# Reshaping a minibinder against a bacterial enoyl-CoA hydratase

The target is a bacterial enoyl-CoA hydratase, from an enzyme family known for adding water across a double bond in fatty acid breakdown. The site combines hydrophobic helical surfaces with neighboring loops and a few charged side chains. Our 66-residue binder lays its first helix across it, supported by a second helix and two strands.

Target sequence: MDILTSKENGILTIEFNRLEKKNAITAAMYQTMVDALKDAETDSAVRAILFAGKPQIFSAGNDLEDFMKNRPTGMDSPVFQFLHQISHASKPMVAAVAGAAVGIGTTLLMHCDLVYAADNARFSMPFTQLGLCPEAASSLILPQIAGYQRAAEKLLLGEAFTAEEAAAMGLVNKVLPAEELLAFAQAQAAKLVALPAASIRITKRLMKGDQTAVVEARMMQEIEHFSAMLKAPEAAEAFMAFFEKRRPDFSKFC

Starting binder: SDDTYVDLLILYMIFLQAEYLDLNPEELKELYKIAEKVLEEYARQNGEKVDIEFREDGGMKIKFRR

Predicted structure:
Amino acid sequence: MDILTSKENGILTIEFNRLEKKNAITAAMYQTMVDALKDAETDSAVRAILFAGKPQIFSAGNDLEDFMKNRPTGMDSPVFQFLHQISHASKPMVAAVAGAAVGIGTTLLMHCDLVYAADNARFSMPFTQLGLCPEAASSLILPQIAGYQRAAEKLLLGEAFTAEEAAAMGLVNKVLPAEELLAFAQAQAAKLVALPAASIRITKRLMKGDQTAVVEARMMQEIEHFSAMLKAPEAAEAFMAFFEKRRPDFSKFC
Amino acid sequence: SDDTYVDLLILYMIFLQAEYLDLNPEELKELYKIAEKVLEEYARQNGEKVDIEFREDGGMKIKFRR
Repeated sequence: MDILTSKENGILTIEFNRLEKKNAITAAMYQTMVDALKDAETDSAVRAILFAGKPQIFSAGNDLEDFMKNRPTGMDSPVFQFLHQISHASKPMVAAVAGAAVGIGTTLLMHCDLVYAADNARFSMPFTQLGLCPEAASSLILPQIAGYQRAAEKLLLGEAFTAEEAAAMGLVNKVLPAEELLAFAQAQAAKLVALPAASIRITKRLMKGDQTAVVEARMMQEIEHFSAMLKAPEAAEAFMAFFEKRRPDFSKFC
Repeated sequence: SDDTYVDLLILYMIFLQAEYLDLNPEELKELYKIAEKVLEEYARQNGEKVDIEFREDGGMKIKFRR
């Protein structure tokens, strides 16, 4: 199974289990996670959710071969259903991130309530370097987490960043040695399990307020711009320069 | 079209993986072969052909033609 799920000690653990493909996420994997998250909303045995990958990598993002075969284009696709579920989750979500977190592997973390990272973790959101814009409501959520200037450094420059940088900006709660990460994240999830479930859900709801609708609206704005930019000449120059191993020249665009 | 959008999105994902996963040379070659197939499909959808040559430094020389 490419997604491992378990319900133990009040914790739903969702583990990326496709190391041979760098934990790249297929439509089937998204559907498995969507089903698990929906079930968790009504299962009183689940009091907290834990996302984990492998020590070597968290996730390479969306699977290339699966995108080529299934070509997901609609808002009802499993990836958009997944984004809906993580943005609406009433129960606390904890993430344990080791190794690379690429694309949605990084942006999904902004929807988690607690994020812990190994010291080898690396994060990337290089949207502008490709002539594109943010996704997954990161243009809204990251400034809320980090403050405007720290978010702008990552989103405008698009440069990859380390676990220590992620912690300094508030995306990551704590950095740990890789071998200690999973046990620490499990211990933090267990603390949530030991607390009153209704108090946790209500507190999370109060912190989020009416933001769920704002997040959905921002995702739609991002998708609209992203779709147009992907077809624009800036993205073409970025792709061509990348594959040709040359520096892109954006000076001819306004 | 939806097919053009998906092809371009796949090129975006290839960029992400090539830049941020520390792939070894064989993994990079496999990724660039996927990119080649995607570029050929993108050209076909636009009524074009694409000539791709792999250079010694591993980069592509890419030319679109009618």

All structures and binding outcomes here are computational estimates, and none has been measured. Each mutant is compared with the parent, the best design so far.

## Ser1 to Tyr and Leu11 to Tyr

What do tyrosines at the binder's tip and within its first helix accomplish? The mutant underperforms in silico. Position 1 trades a glancing contact with target Lys231 for packing on target Thr73. Leu11 rests against the target's Phe239 and Phe243, whereas Tyr11 finds no steady partner. Losing that hydrophobic contact is the likelier cause, though the replacements are not separated.

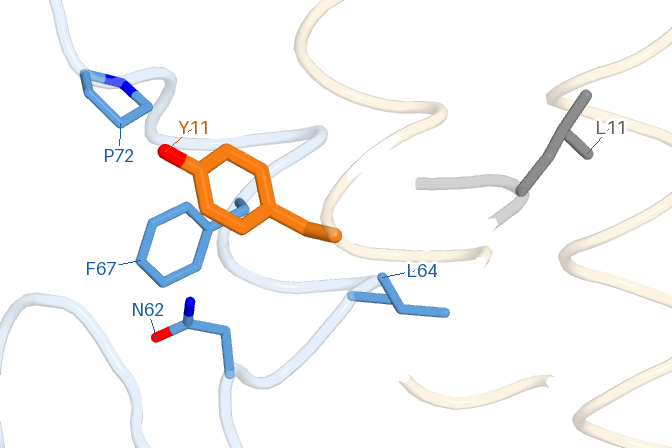
Leu11 to Tyr, with the old binder laid onto the new pose, shows the old side chain in gray, the new in orange, and target Asn62, Leu64, Phe67 and Pro72 in blue. The close-ups each come from a single predicted structure, whose polar contacts are dashed; only those that persist from model to model count as bonds in the text.

## Asp3 to Glu

Does a longer acid near the start of the first helix matter? The replacement is predicted to be tolerated, with no clear gain. Glu3 keeps the backbone hydrogen bond to target Arg71 but loses the salt bridge, which therefore seems dispensable.

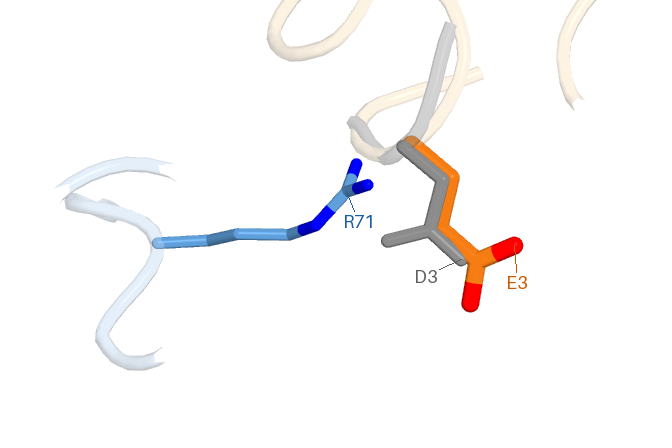
Asp3 to Glu is shown with target Arg71.

## Leu23 to Lys and Met60 to Val

What if a loop gains a charge while a strand residue shortens? The pair is predicted to destabilize the complex severely. In the parent, Leu23 leans on target Lys22, and Met60 both packs against target Phe243 and shares a backbone hydrogen bond with it. The mutant has no reliable pose, so charge repulsion and lost packing remain conjectures.

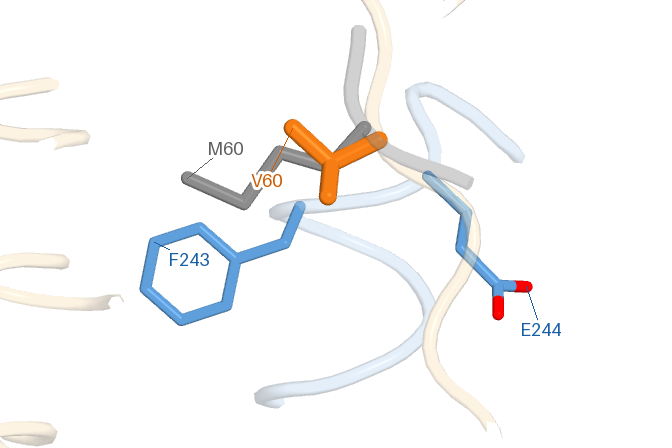
Met60 to Val is shown with target Phe243 and Glu244.

## Gly58 to Asp

Can an acid in the second strand exploit nearby target Lys245? Predicted affinity is essentially unchanged. Like the glycine, Asp58 only grazes that lysine and forms no salt bridge. Binder Leu9 loses contact with target Phe226, at no evident cost.

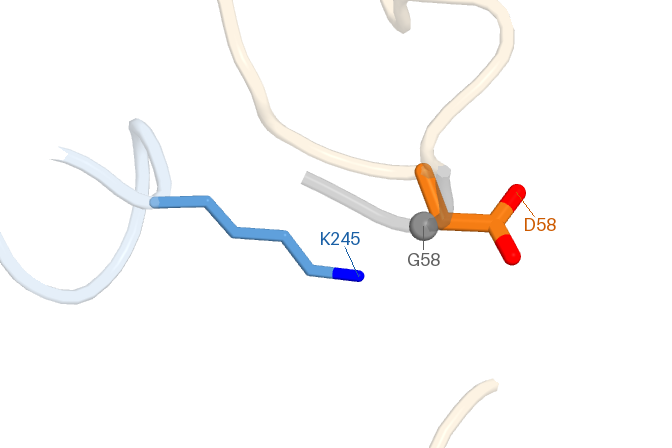
Gly58 to Asp is shown with target Lys245.

## Leu16 to Phe

How does a larger hydrophobe fare in the first helix? It is expected to reduce affinity. Phe16 keeps leucine's contacts with target Val102 and Pro126 and adds Gly103 and Phe127. However, binder Glu19 loses target Phe242, and binder Leu21 loses target Lys22. The ring may gain its contacts by displacing its neighbors.

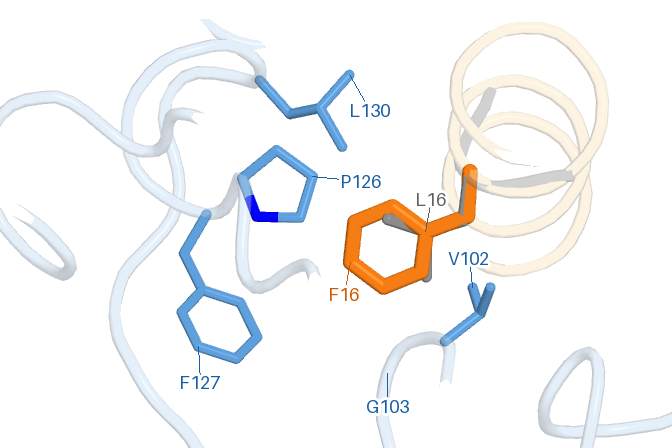
Leu16 to Phe is shown with target Val102, Gly103, Pro126, Phe127 and Leu130.

## Ile62 to Arg

What about a positive charge in the second strand, facing target Glu244? It is predicted to be highly damaging. Ile62 packs on the target's Met240 and Glu244; Arg62 keeps the former and makes a salt bridge with the latter. Binder Met60 now touches both, while binder Phe64 loses Met240. The ion pair apparently cannot repay the disturbed packing.

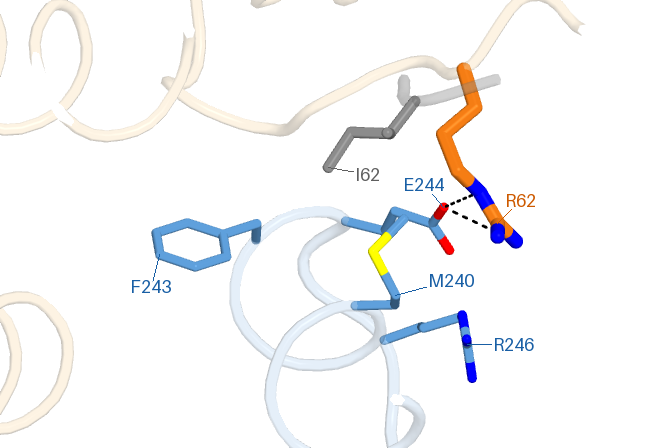
Ile62 to Arg is shown with target Met240, Phe243, Glu244 and Arg246.

## Phe15 to Tyr

What is one added hydroxyl worth? It is predicted to boost binding, and this mutant becomes the parent. The first-helix ring still lies against target Pro126, Leu130 and Phe242, and now hydrogen-bonds to target Gln129. Binder Ile62 gains a backbone hydrogen bond to target Glu244, though binder Leu9 loses target Phe67 and Phe226. Adding a polar partner while preserving the ring's packing plausibly explains the gain.

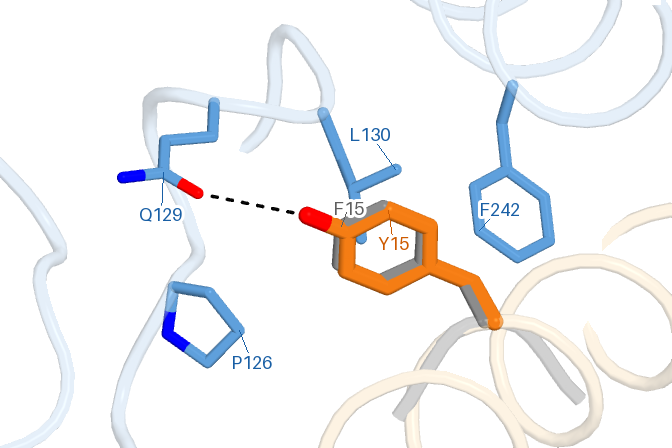
Phe15 to Tyr is shown with target Pro126, Gln129, Leu130 and Phe242.

## Glu19 to Asp and Asp57 to Phe

What follows when one acid shortens and another turns aromatic? Binding is predicted to diminish sharply. Asp19, in the first helix, scarcely reaches target Phe242, on which glutamate packs. Phe57, in the loop between strands, loses the backbone hydrogen bond to target Lys245. New contacts elsewhere with target Met68 and Phe243 evidently do not compensate, and either replacement could be responsible.

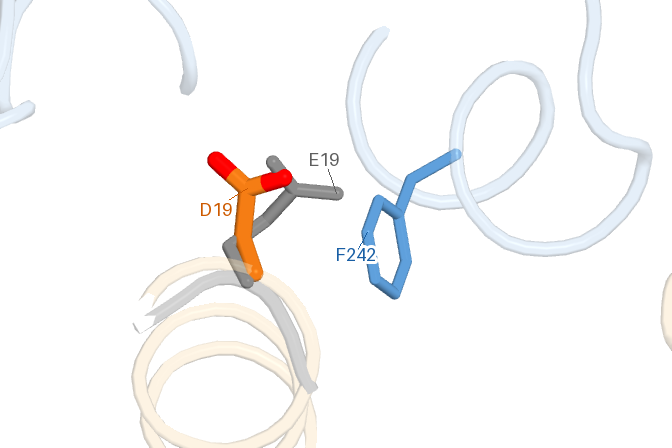
Glu19 to Asp is shown with target Phe242.

## Leu9 to Tyr and Leu39 to Asn

Can each helix exchange a leucine for something more polar? The mutant underperforms badly in silico. In the parent, Leu9 packs on target Leu230 and Leu39 brushes target Phe243. No trustworthy pose emerges for the mutant, so we can only suspect that these hydrophobic surroundings suit one or both newcomers poorly.

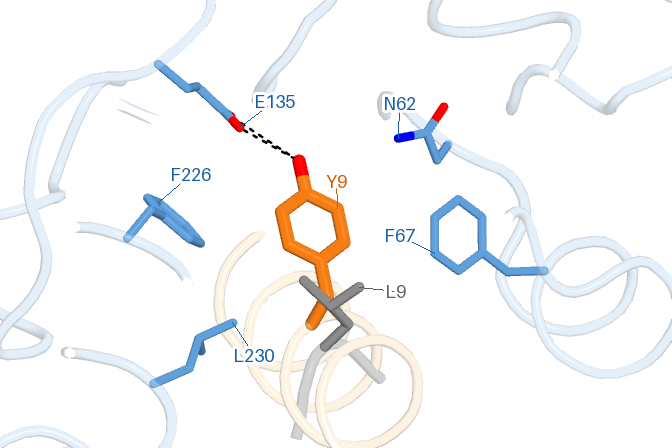
Leu9 to Tyr is shown with target Asn62, Phe67, Glu135, Phe226 and Leu230.

## Tyr20 to Glu, Leu21 to Phe and Leu39 to Val

Suppose the ring at the first helix's end moves one position along, and residue 39 shrinks? The combination is expected to reduce affinity greatly. Glu20 hydrogen-bonds to target Ser124 and touches Val102, but surrenders tyrosine's packing on Pro126 and Ala160. Phe21 adds target Ile57 and Ala100 to leucine's contacts, while Val39 has no steady contact. Binder Tyr15 also loses its bond to target Gln129. The losses seem to outweigh the gains, with no single culprit established.

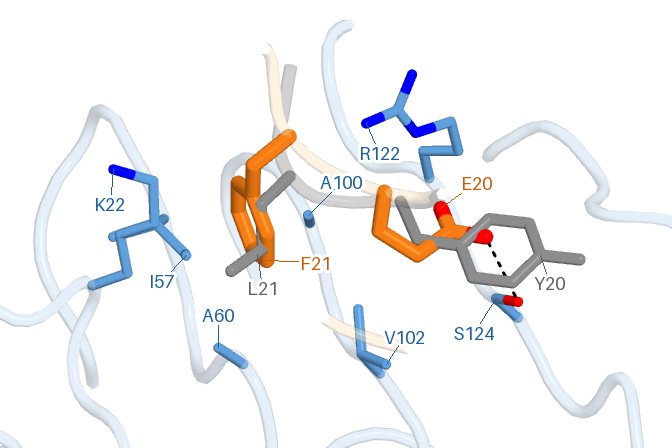
Leu21 to Phe and Tyr20 to Glu are shown with target Lys22, Ile57, Ala60, Ala100, Val102, Arg122 and Ser124.

## Val6 to Tyr, Leu9 to Met and Asp22 to Pro

How do two first-helix replacements combine with a loop proline? Together they are predicted to stabilize the complex, and all three carry forward. Tyr6 keeps valine's contact with target Arg71, adds Phe67 and hydrogen-bonds to the Pro72 backbone. Flexible Met9 reaches beyond target Leu230 to Phe67 and Phe226. Pro22 makes little contact but may stiffen the loop. Broader packing may outweigh the bonds that binder Asp3 and Asp7 lose to target Arg71, although credit cannot be divided.

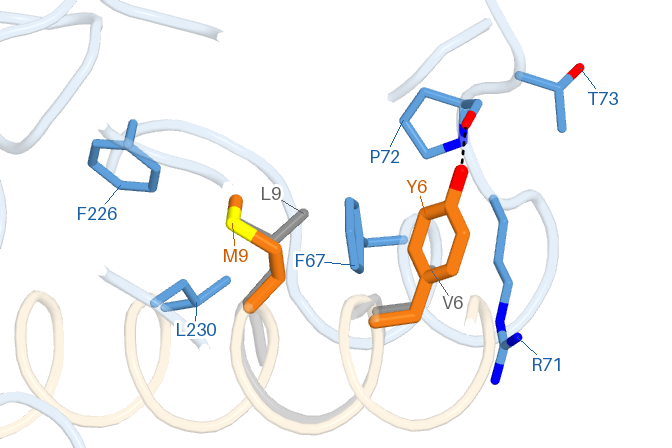
Val6 to Tyr and Leu9 to Met are shown with target Phe67, Arg71, Pro72, Thr73, Phe226 and Leu230.

## Ala18 to Ile

Does more bulk late in the first helix make a difference? The mutant is level with the parent in silico. Both side chains pack on target Phe242, and the extra carbons find no new partner.

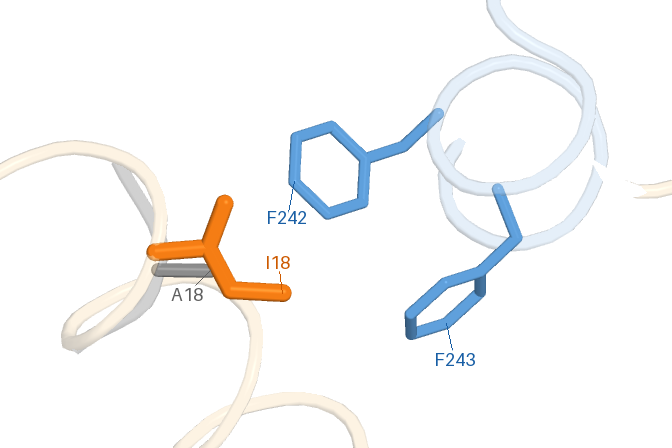
Ala18 to Ile is shown with target Phe242 and Phe243.

## Leu8 to Met and Leu39 to Phe

What if both helices swap a leucine for another hydrophobe? The pair is expected to enhance affinity, giving a new parent. Met8 retains target Leu230 and Phe239 while exchanging Lys231 for Ala235 and Ala236. Leu39 touches only target Met240 in the outgoing parent, whereas Phe39 also meets Phe239 and Phe243. Binder Tyr6 shifts its hydrogen bond to the target's Met68 backbone. Fuller coverage of the hydrophobic surface is a reasonable explanation for the pair's gain.

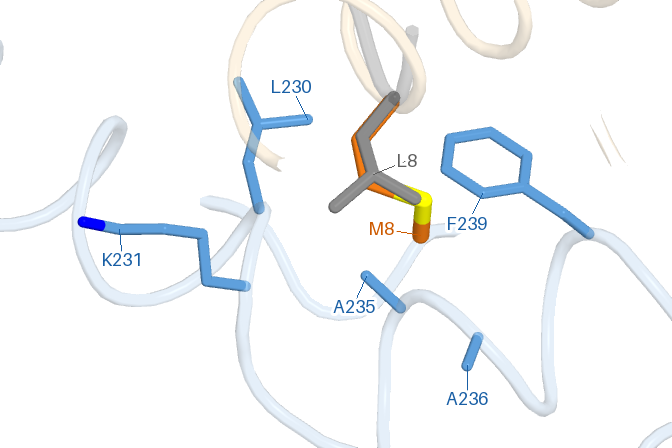
Leu8 to Met is shown with target Leu230, Lys231, Ala235, Ala236 and Phe239.

## Asp2 to Phe, Leu11 to Glu and Tyr15 to Phe

Can the first helix relocate an acid and shed a hydroxyl? These replacements are predicted to be severely damaging. Phe2 loses aspartate's backbone hydrogen bond to target Arg71, while Phe15 keeps tyrosine's packing. Glu11 still lies against target Phe239 and Phe243, where burying a charge is probably costly, though its share is not isolated.

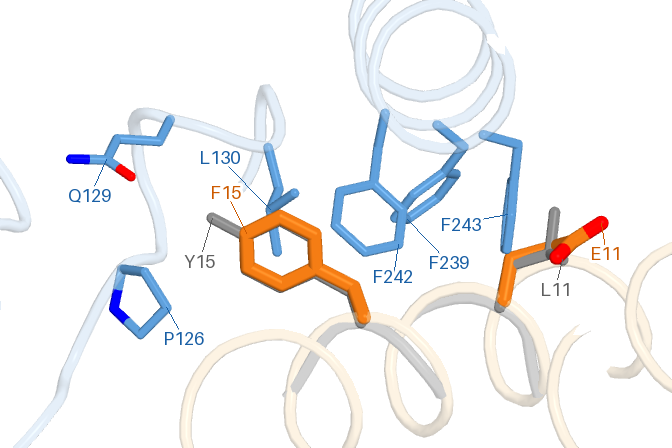
Tyr15 to Phe and Leu11 to Glu are shown with target Pro126, Gln129, Leu130, Phe239, Phe242 and Phe243.

## Asp3 to Gln, Leu11 to Lys and Met60 to Gln

What about a positive charge at position 11, together with two amides? Predicted binding diminishes steeply. Gln3 trades the salt bridge to target Arg71 for a hydrogen bond. Lys11 holds leucine's contacts but brings a charge to the target's phenylalanines. Gln60 bonds through its backbone to target Phe243 and Glu244, yet no longer packs on Phe243. Polarity around this aromatic patch is the likely problem.

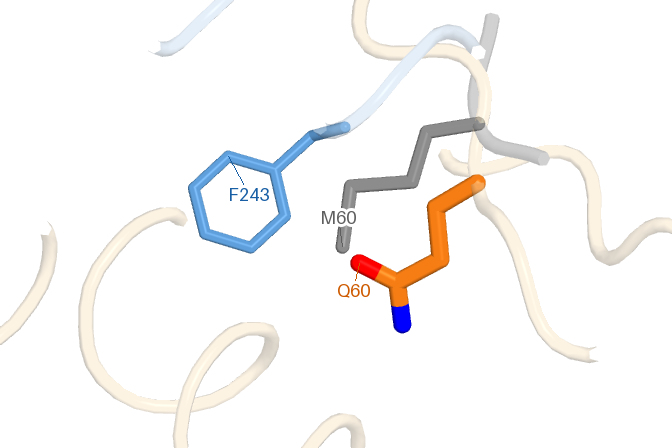
Met60 to Gln is shown with target Phe243.

## Glu19 to Asn

Does position 19 need its charge? The replacement is predicted to be neutral, so the parent stays. Asn19 packs on target Phe242 as glutamate does, suggesting that the charge contributes little.

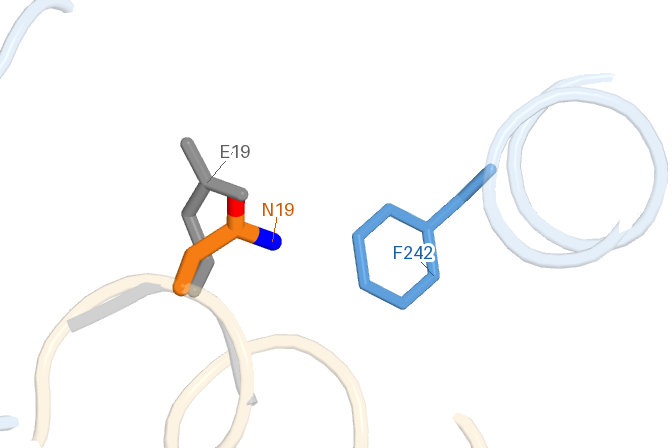
Glu19 to Asn is shown with target Phe242.

## The resulting design

The best design carries Tyr6, Met8, Met9, Tyr15, Pro22 and Phe39. It far outperforms the start in silico, with a confidently modelled interface.

Final binder: SDDTYYDMMILYMIYLQAEYLPLNPEELKELYKIAEKVFEEYARQNGEKVDIEFREDGGMKIKFRR

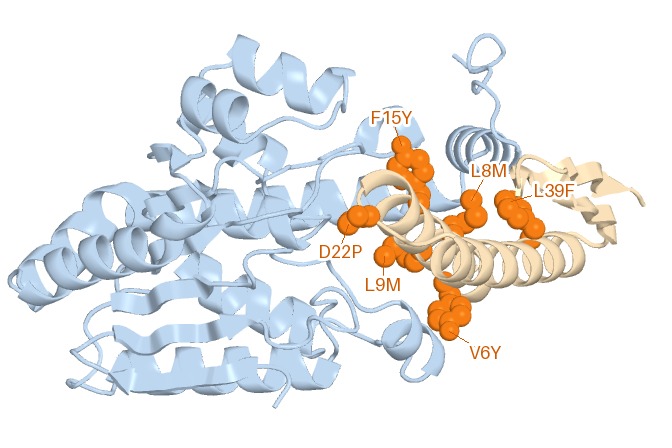
The whole final complex shows the target in pale blue, the binder in pale orange and the side chains that differ from the start as orange spheres.

## What this target wants

The predictions favor hydrophobic coverage of the target's Phe239, Met240 and Phe243 by binder Leu11, Phe39, Met60 and Ile62. They favor flexible methionines at binder positions 8 and 9 against target Leu230, and a tyrosine at 6 beside target Phe67, though these gains come in combinations. Tyrosine at 15 is the one gain isolated by a single replacement, even though its bond to target Gln129 does not persist in the final model. Around target Pro126, leucine is preferred to phenylalanine at 16, and Tyr20 is worth retaining.

Binder positions 3, 18, 19 and 58 allow some latitude. The predictions argue against arginine at 62 and, less directly, against charged or polar side chains at 11 and 60. An added salt bridge or extra contacts are not favored when they disturb existing packing.